The target is a bacterial FeoA-like domain protein, from a family associated with ferrous iron transport. Its binding site combines a patch of β-strands with a neighboring loop and part of a helix, and the binder is a nanobody.

Target sequence: MRPLSMVPSGTEVVIVEIRGGWRSAKRLQDMGLLPGVRLRVINNMGRAPILIELNNSKLAIGRGLAQKVIVR

Starting nanobody: QVQLQESGGGLVQPGGSLRLSCAASGSVSRILSMGWYRQAPGKQREQVATIWSDGSTNYADSVKGRFTISRDNAKNTVYLQMNSLKPEDTAVYYCNAAFFISPYRVDDSWGQGTQVTVSS

Folding the sequences together gives this model.
């Protein structure tokens, strides 16, 4: 298990746990990022936001928030 | 929405160079990244080079050291300098822009493509 911020481009993962406070959890929930959700990392390079694919939509996630999303 | 206009393709000898251009218009302030993809006959479209709004870049392994992506912010244009071209670089090259349509959601625009042919 590892933070979403550490997942290489092209990798499919499943969310296991959301770490951090209730405000972080609410932001992630509003984006559809919850335990059990499957996603694919489209791009994770440099300091750029992490680009993911979720339910046929692309989302850009800041690296600070992505560190709180634990995946397998 | 973002509109893209590519140019610069053509026929070139092995070892030669080409420079592709892609000008963006429309909602350009929302652009997250611009880049180049290519598709050879019978193959899947593959990423070649991307430049992000923070200036960071990434390249496919097959083009590292030979291709350079750059951006002219005043013209909202990205360039792909392609040096040391090989026959396996032959493909239709597509410009892509990824841009925000909401605070987190991202959409893409694609150019119509420009043919690059590397042949003696």
């Amino acid at each position: 298990m590892r933070p979403l911020s550490m997942v290489p481009s092209g990798t499919e993962v499943v969310i296991v746990e959301i770490r951090g406070g209730w405000r972080s959890a609410k932001r992630l929930q509003d984006m559809g990022l919850l335990p059990g959700v499957r996603l694919r990392v489209i791009n994770n390079m440099g300091r750029a936001p992490i680009l993911i694919e979720l339910n046929n939509s692309k989302l850009a996630i800041g690296r600070g928030l992505a560190q709180k999303v634990i995946v397998r | 929405q973002v509109q893209l206009q590519e140019s610069g393709g053509g026929l070139v000898q092995p070892g030669g160079s080409l420079r592709l251009s892609c000008a963006a218009s429309g909602s350009v302030s929302r652009i997250l990244s611009m880049g180049w993809y290519r598709q050879a006959p019978g193959k899947q479209r593959e990423q070649v080079a991307t430049i992000w709004s923070d200036g960071s870049t990434n390249y496919a392994d097959s083009v590292k050291g030979r291709f350079t992506i750059s951006r002219d912010n005043a013209k909202n244009t990205v360039y792909l300098q392609m040096n040391s071209l090989k026959p396996e670089d032959t493909a239709v090259y597509y410009c892509n822009a990824a841009f925000f349509i909401s605070p987190y959601r991202v959409d893409d625009s694609w150019g119509q493509g420009t043919q690059v042919t590397v042949s003696s």

On the target, the strands supply I42, N43, L51, S57, K58, L59 and A60, the loop supplies M45, G46, A48 and P49, and the helix supplies M31. The nanobody's CDR3 lies along a strand, where its Y104 and V106 form backbone hydrogen bonds with target A60 and K58, respectively. From CDR2, W52 rests against target N43, A48 and L51.

All structures and outcomes here are predictions from a structural model, plausible but never checked by measurement. Each mutant is made from, and compared with, the best design so far, called the template. Substitutions are always in the nanobody.

## Mutant 1: D54W/Y104V/R105N

D54W/Y104V/R105N gives a large predicted loss. In the template, D54 grazes target R47 and A48, Y104 lies against target M31 and L59, and R105 also meets L59. The mutant cannot be placed reliably on the target, so its contacts are unknown and the loss cannot be assigned to any one substitution.

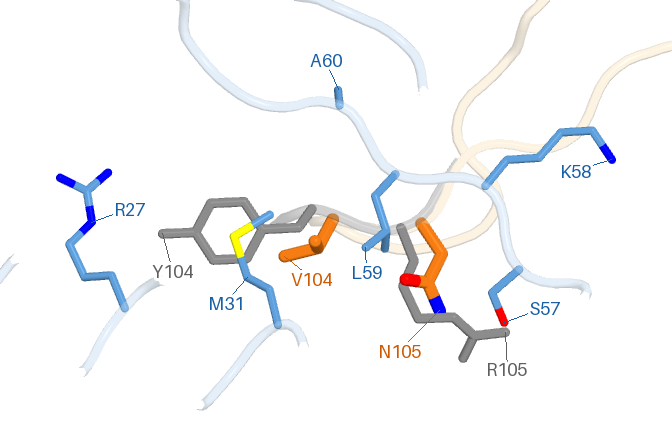
Y104V and R105N near target M31, L59 and A60, with old side chains in gray, new ones in orange and target residues in blue. The close-ups each come from a single predicted structure, whose polar contacts are dashed; the text follows the consensus of the predictions, so the two can differ.

## Mutant 2: V106L

V106L is computed to be strongly unfavorable. V106 sits against target L51 and K58 while pairing with the K58 backbone, and the leucine version has no dependable placement. Leucine branches one carbon farther from the backbone than valine, which may suit this strand-like position poorly.

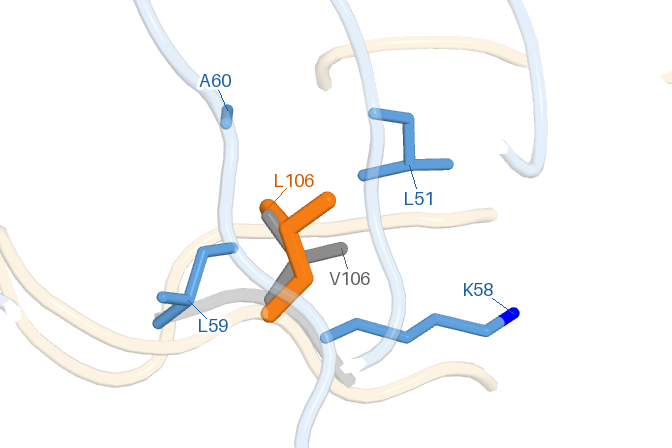
V106L laid onto the template's pose, beside target L51, K58, L59 and A60.

## Mutant 3: D108W

A large predicted loss follows from D108W. In CDR3, D108 forms a salt bridge with target K58, which a neutral tryptophan cannot do. The mutant's position is uncertain, so either the missing charge or the added bulk could be responsible.

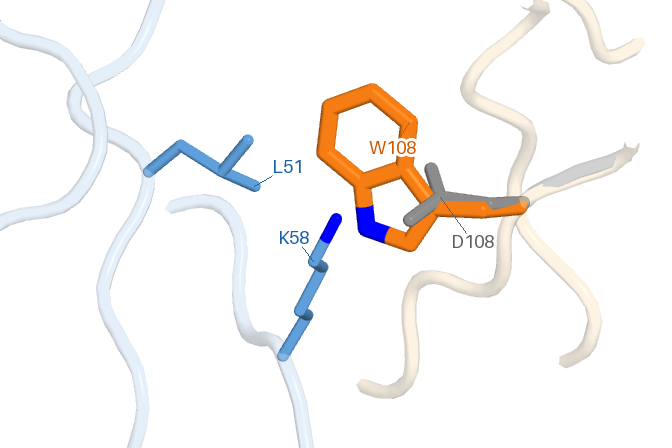
D108W laid onto the template's pose, near target L51 and K58.

## Mutant 4: N58L

N58L, in CDR2, is computed to be unfavorable. The nanobody's N58 leans on target M45. Leucine might seem a natural partner for methionine, but no reliable complex emerges, and the contacts leave the loss unexplained.

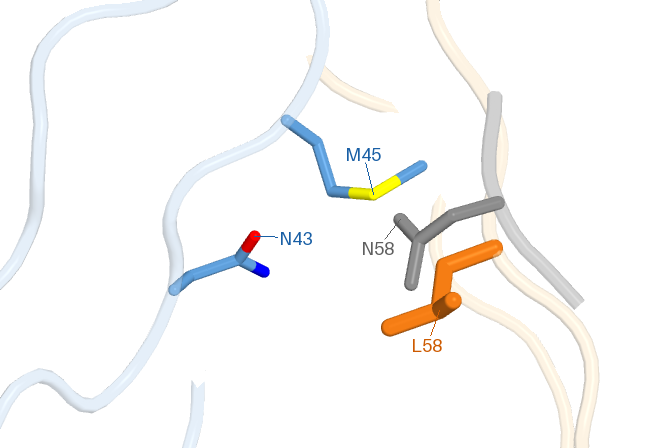
N58L beside target N43 and M45.

## Mutant 5: D54Y

D54Y brings a predicted loss. This CDR2 aspartate only brushes target R47 and A48, and with tyrosine the binding arrangement is uncertain. Tryptophan here was also part of a losing mutant, so this rim position may have little use for a large ring.

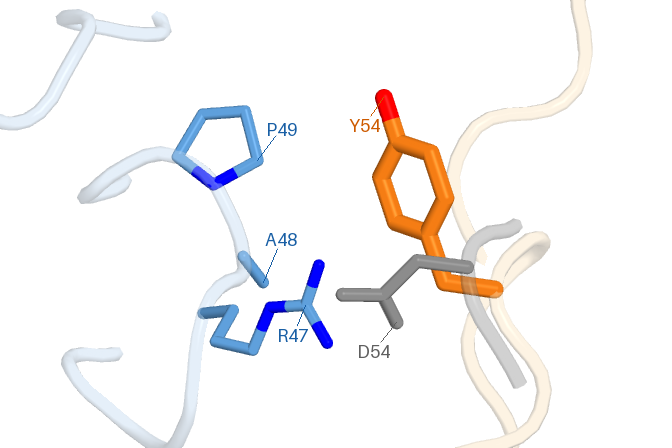
D54Y near target R47, A48 and P49.

## Mutant 6: A98F

A98F yields a large predicted gain and becomes the template. A98, in CDR3, has no lasting contact with the target, whereas phenylalanine reaches target L51. The ring probably covers hydrophobic surface that a methyl group cannot reach.

Nearby contacts shift too. The nanobody's W52 takes over from its L32 against target P49, and V106 trades target L51 for L59.

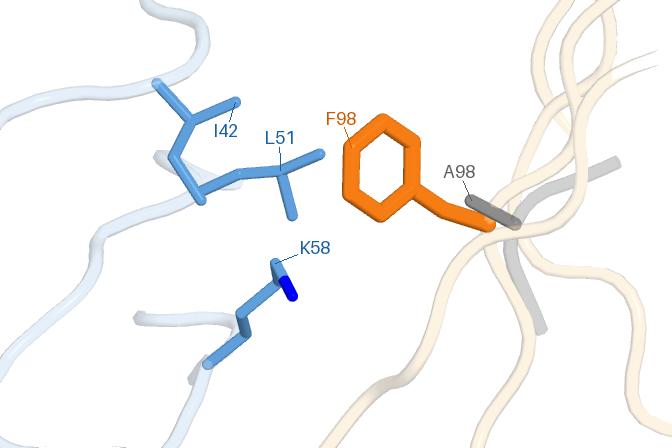
A98F with target I42, L51 and K58.

## Mutant 7: Y59V/Y104Q/D108N

Y59V/Y104Q/D108N is computed to be highly unfavorable. In the template, the nanobody's Y59 skims target M45, Y104 meets target M31, and D108 pairs with target K58. Asparagine keeps aspartate's size but removes the charge needed for that salt bridge. This is only one possible cause, since the substitutions come together and the mutant has no trustworthy placement.

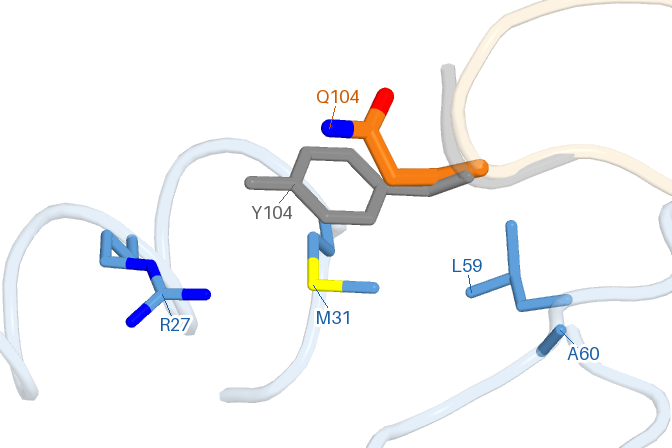
Y104Q near target R27, M31, L59 and A60.

## Mutant 8: V106I

V106I is computed to be favorable and is carried forward. Isoleucine keeps valine's backbone hydrogen bond to target K58 and its contacts with K58 and L59, and it regains target L51. Unlike the leucine of mutant 2, tried on the earlier template, it adds a carbon while retaining the β-branch that suits strands. Shape therefore seems to matter as well as size.

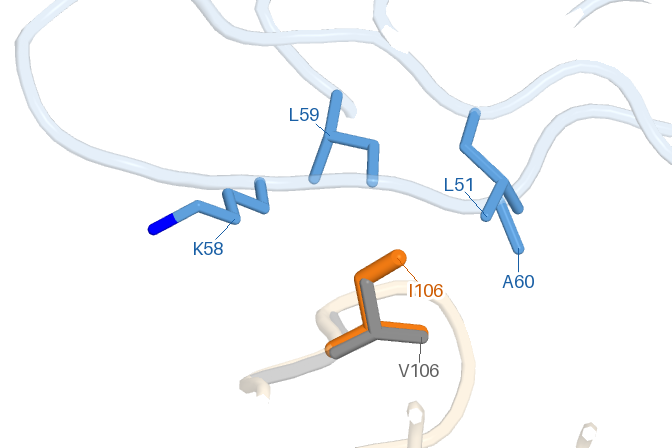
V106I against target L51, K58, L59 and A60.

## Mutant 9: R105F

R105F is computed to be roughly neutral, so the template keeps arginine. R105 lies against target L59, and phenylalanine holds that contact while adding target S57. The positive charge appears dispensable, but a wider footprint does not by itself ensure a gain.

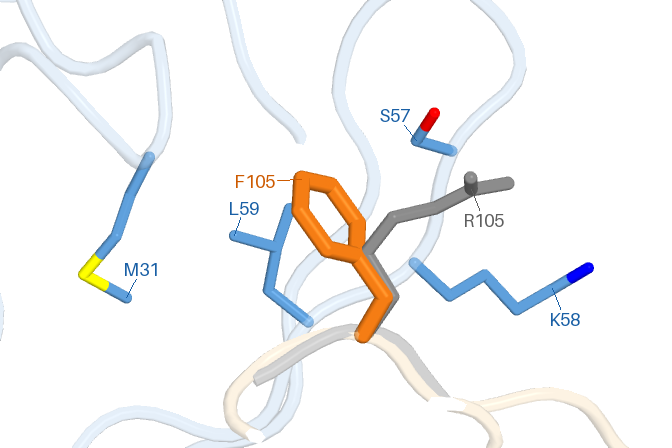
R105F near target M31, S57, K58 and L59.

## Mutant 10: L32G/F98Y/F100Y

L32G/F98Y/F100Y produces a large predicted loss. Glycine gives up the faint contacts that L32, in CDR1, makes with target P49, L51 and A60. The tyrosines keep the phenylalanines' partners, target L51 for position 98 and A60 for position 100. The contacts thus explain little, though hydroxyls on a nonpolar surface or a more flexible CDR1 could be costly.

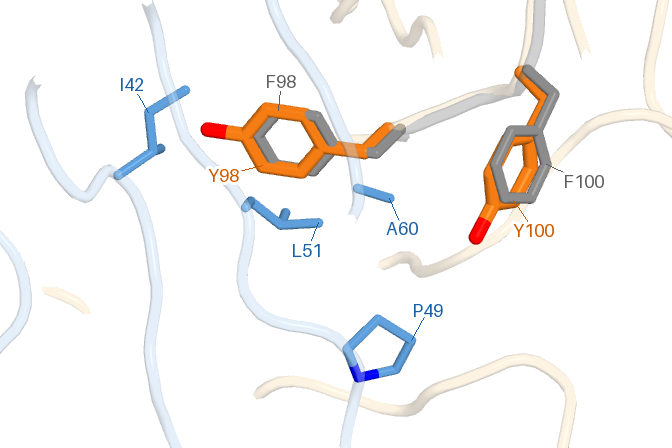
F98Y and F100Y with target I42, P49, L51 and A60.

## Mutant 11: L32Y/F100L/D108L

For L32Y/F100L/D108L, the predicted loss is large. The mutant enlarges a lightly engaged CDR1 residue, replaces the ring resting on target A60, and removes the charge facing target K58. Its placement is unresolved. The result is consistent with a need for D108, although the other substitutions may contribute.

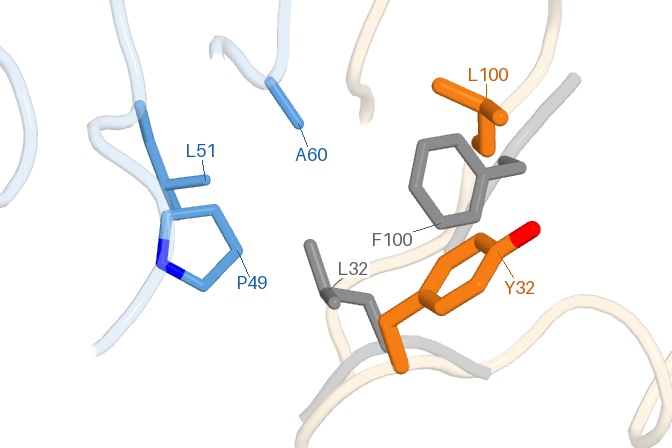
L32Y and F100L laid onto the template's pose, near target P49, L51 and A60.

## Mutant 12: W52Y/N58K/Y59L

W52Y/N58K/Y59L, all in CDR2, is computed to be strongly unfavorable. W52 spans target A48, P49 and L51, while the smaller tyrosine meets M45 and A48. The new lysine stays against target M45, the new leucine loses a glancing contact with it, and the nanobody's L32 now reaches target L51. Losing tryptophan's broad hydrophobic cover is a plausible cause, but it is not tested alone.

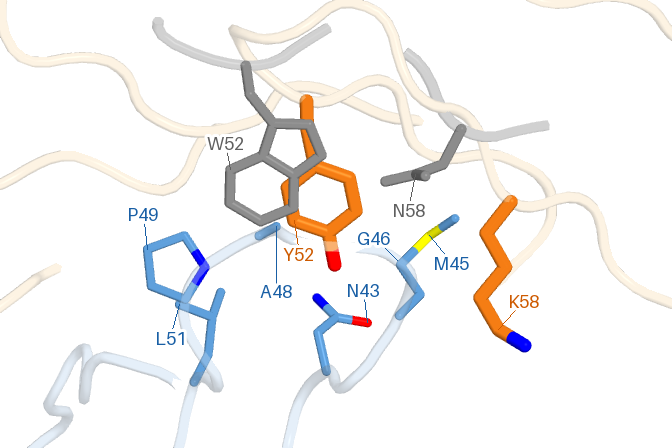
W52Y and N58K near target N43, M45, A48, P49 and L51.

## Mutant 13: I101T/Y104N/R105F

I101T/Y104N/R105F gives a predicted gain, and all three substitutions enter the template. N104 keeps tyrosine's contact with target M31 and its backbone pairing with A60, and adds a hydrogen bond to the A60 backbone, presumably through its amide. F105 extends from target L59 to M31 and S57, and D108 settles against target K58. Position 101 makes no persistent contact before or after.

R105F was neutral alone, so the gain seems to need at least one of its companions. Perhaps the smaller residue at 104 lets the ring reach M31.

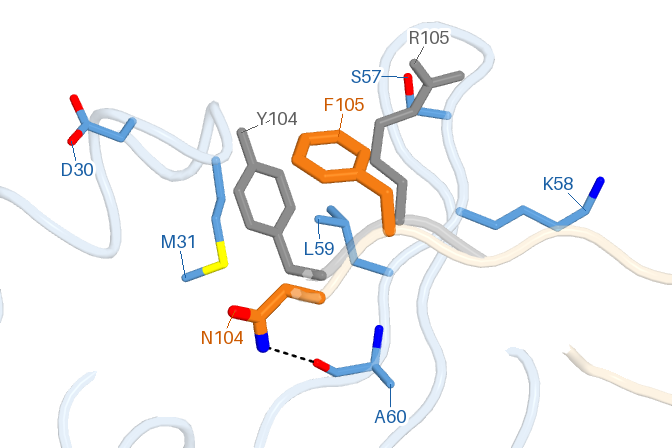
Y104N and R105F with target M31, S57, L59 and A60.

## Mutant 14: N104V

N104V causes a large predicted loss. Valine preserves the backbone pairing with target A60 and the contact with M31, and even adds target L59. Its side chain cannot form a hydrogen bond, however, and the extra link to A60 disappears. This single substitution suggests that the polar link is worth more here than added hydrophobic contact.

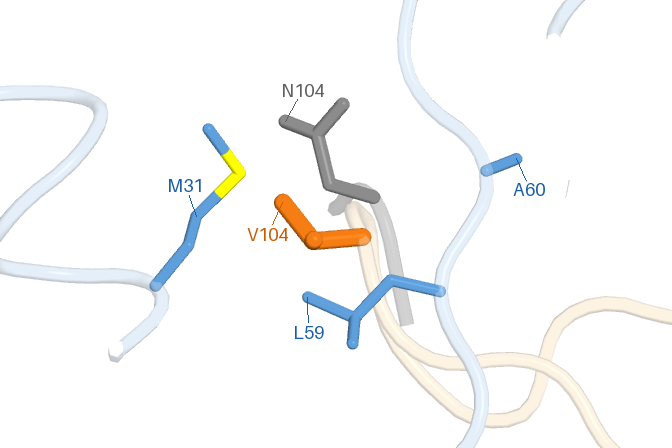
N104V beside target M31, L59 and A60.

## Mutant 15: N58L

On the current template, N58L is again computed to be unfavorable. This time the contacts can be read, and leucine meets target M45 just as asparagine does. However, W52 leaves target P49 and L51 and picks up M45, while D108 sits less snugly against target K58. The cost may be indirect, with asparagine helping to keep the tryptophan in place.

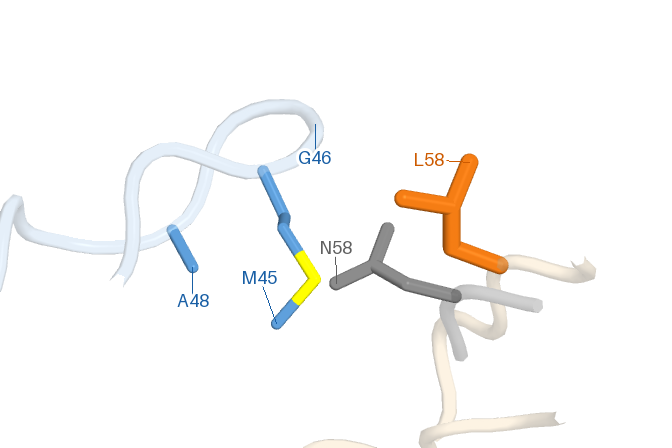
N58L near target M45, G46 and A48.

## Mutant 16: F98V

F98V results in a predicted loss. In this template F98 touches target I42 as well as L51, but valine reaches only L51, and the fit of D108 against target K58 loosens. Together with the earlier comparison to alanine, this suggests that position 98 needs reach as well as hydrophobicity.

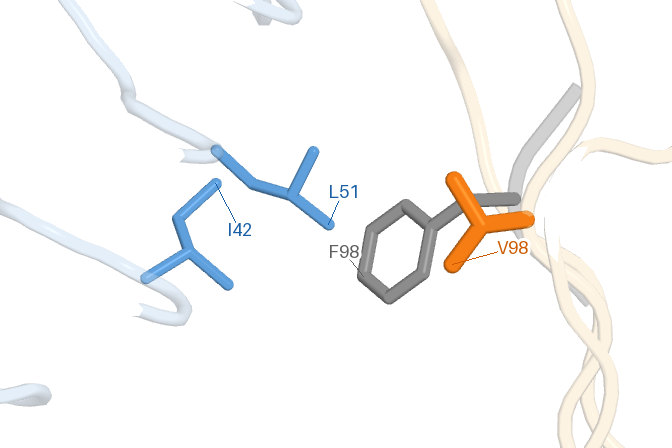
F98V with target I42 and L51.

## Mutant 17: W52Y/T101I/N104M

W52Y/T101I/N104M is computed to be very unfavorable. Tyrosine at 52 retains target A48 but gives up N43, P49 and L51, and the nanobody's L32 moves against L51. Methionine keeps the contact with target M31 and the backbone pairing with A60, but lacks asparagine's extra hydrogen bond. Position 101 remains unengaged. The changes at 52 and 104 echo mutants 12 and 14, and both may contribute.

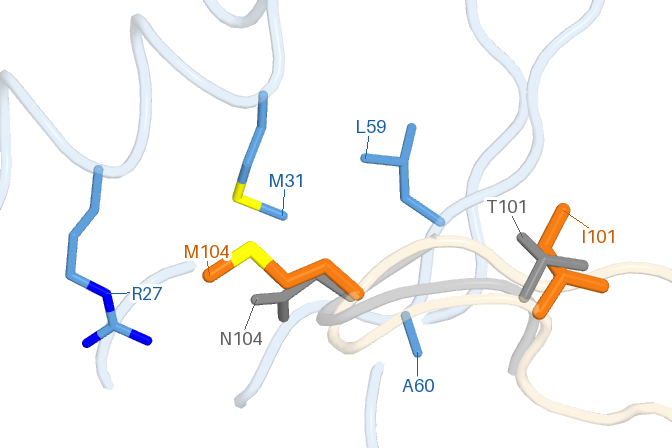
N104M and T101I with target R27, M31, L59 and A60.

## What this target wants

The best design is mutant 13, which carries A98F/I101T/Y104N/R105F/V106I. It shows a large predicted gain over the starting nanobody, and its interface is modelled with confidence.

Final nanobody: QVQLQESGGGLVQPGGSLRLSCAASGSVSRILSMGWYRQAPGKQREQVATIWSDGSTNYADSVKGRFTISRDNAKNTVYLQMNSLKPEDTAVYYCNAFFFTSPNFIDDSWGQGTQVTVSS

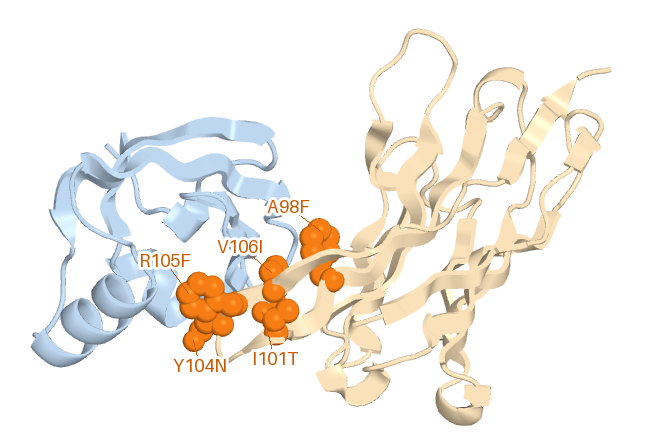
The final complex, with the target in pale blue, the nanobody in pale orange and the side chains that differ from the start as orange spheres.

The predictions favor a CDR3 that pairs its backbone with target K58 and A60 and covers the hydrophobic surface alongside. Single substitutions support a large nonpolar ring at 98 for target I42 and L51, a β-branched isoleucine at 106 for target L51, K58 and L59, and a short hydrogen-bonding asparagine at 104 for the A60 backbone. They also favor keeping the acidic D108 opposite target K58 and the nanobody's N58 beside target M45, which framework Q47 also touches.

The case for the broad W52 over target N43, A48, P49 and L51, and for F100 on target A60, rests on combined substitutions and is less certain. Position 105 accepts arginine or phenylalanine beside Y104, and T101 has no demonstrated role of its own.

The predictions argue against leucine at 58 or 106, small side chains at 98, valine at 104, bulky rings at 54 and removal of the charge at 108. Added hydrophobicity is expected to help only where its shape fits and the polar links to the target's strand survive.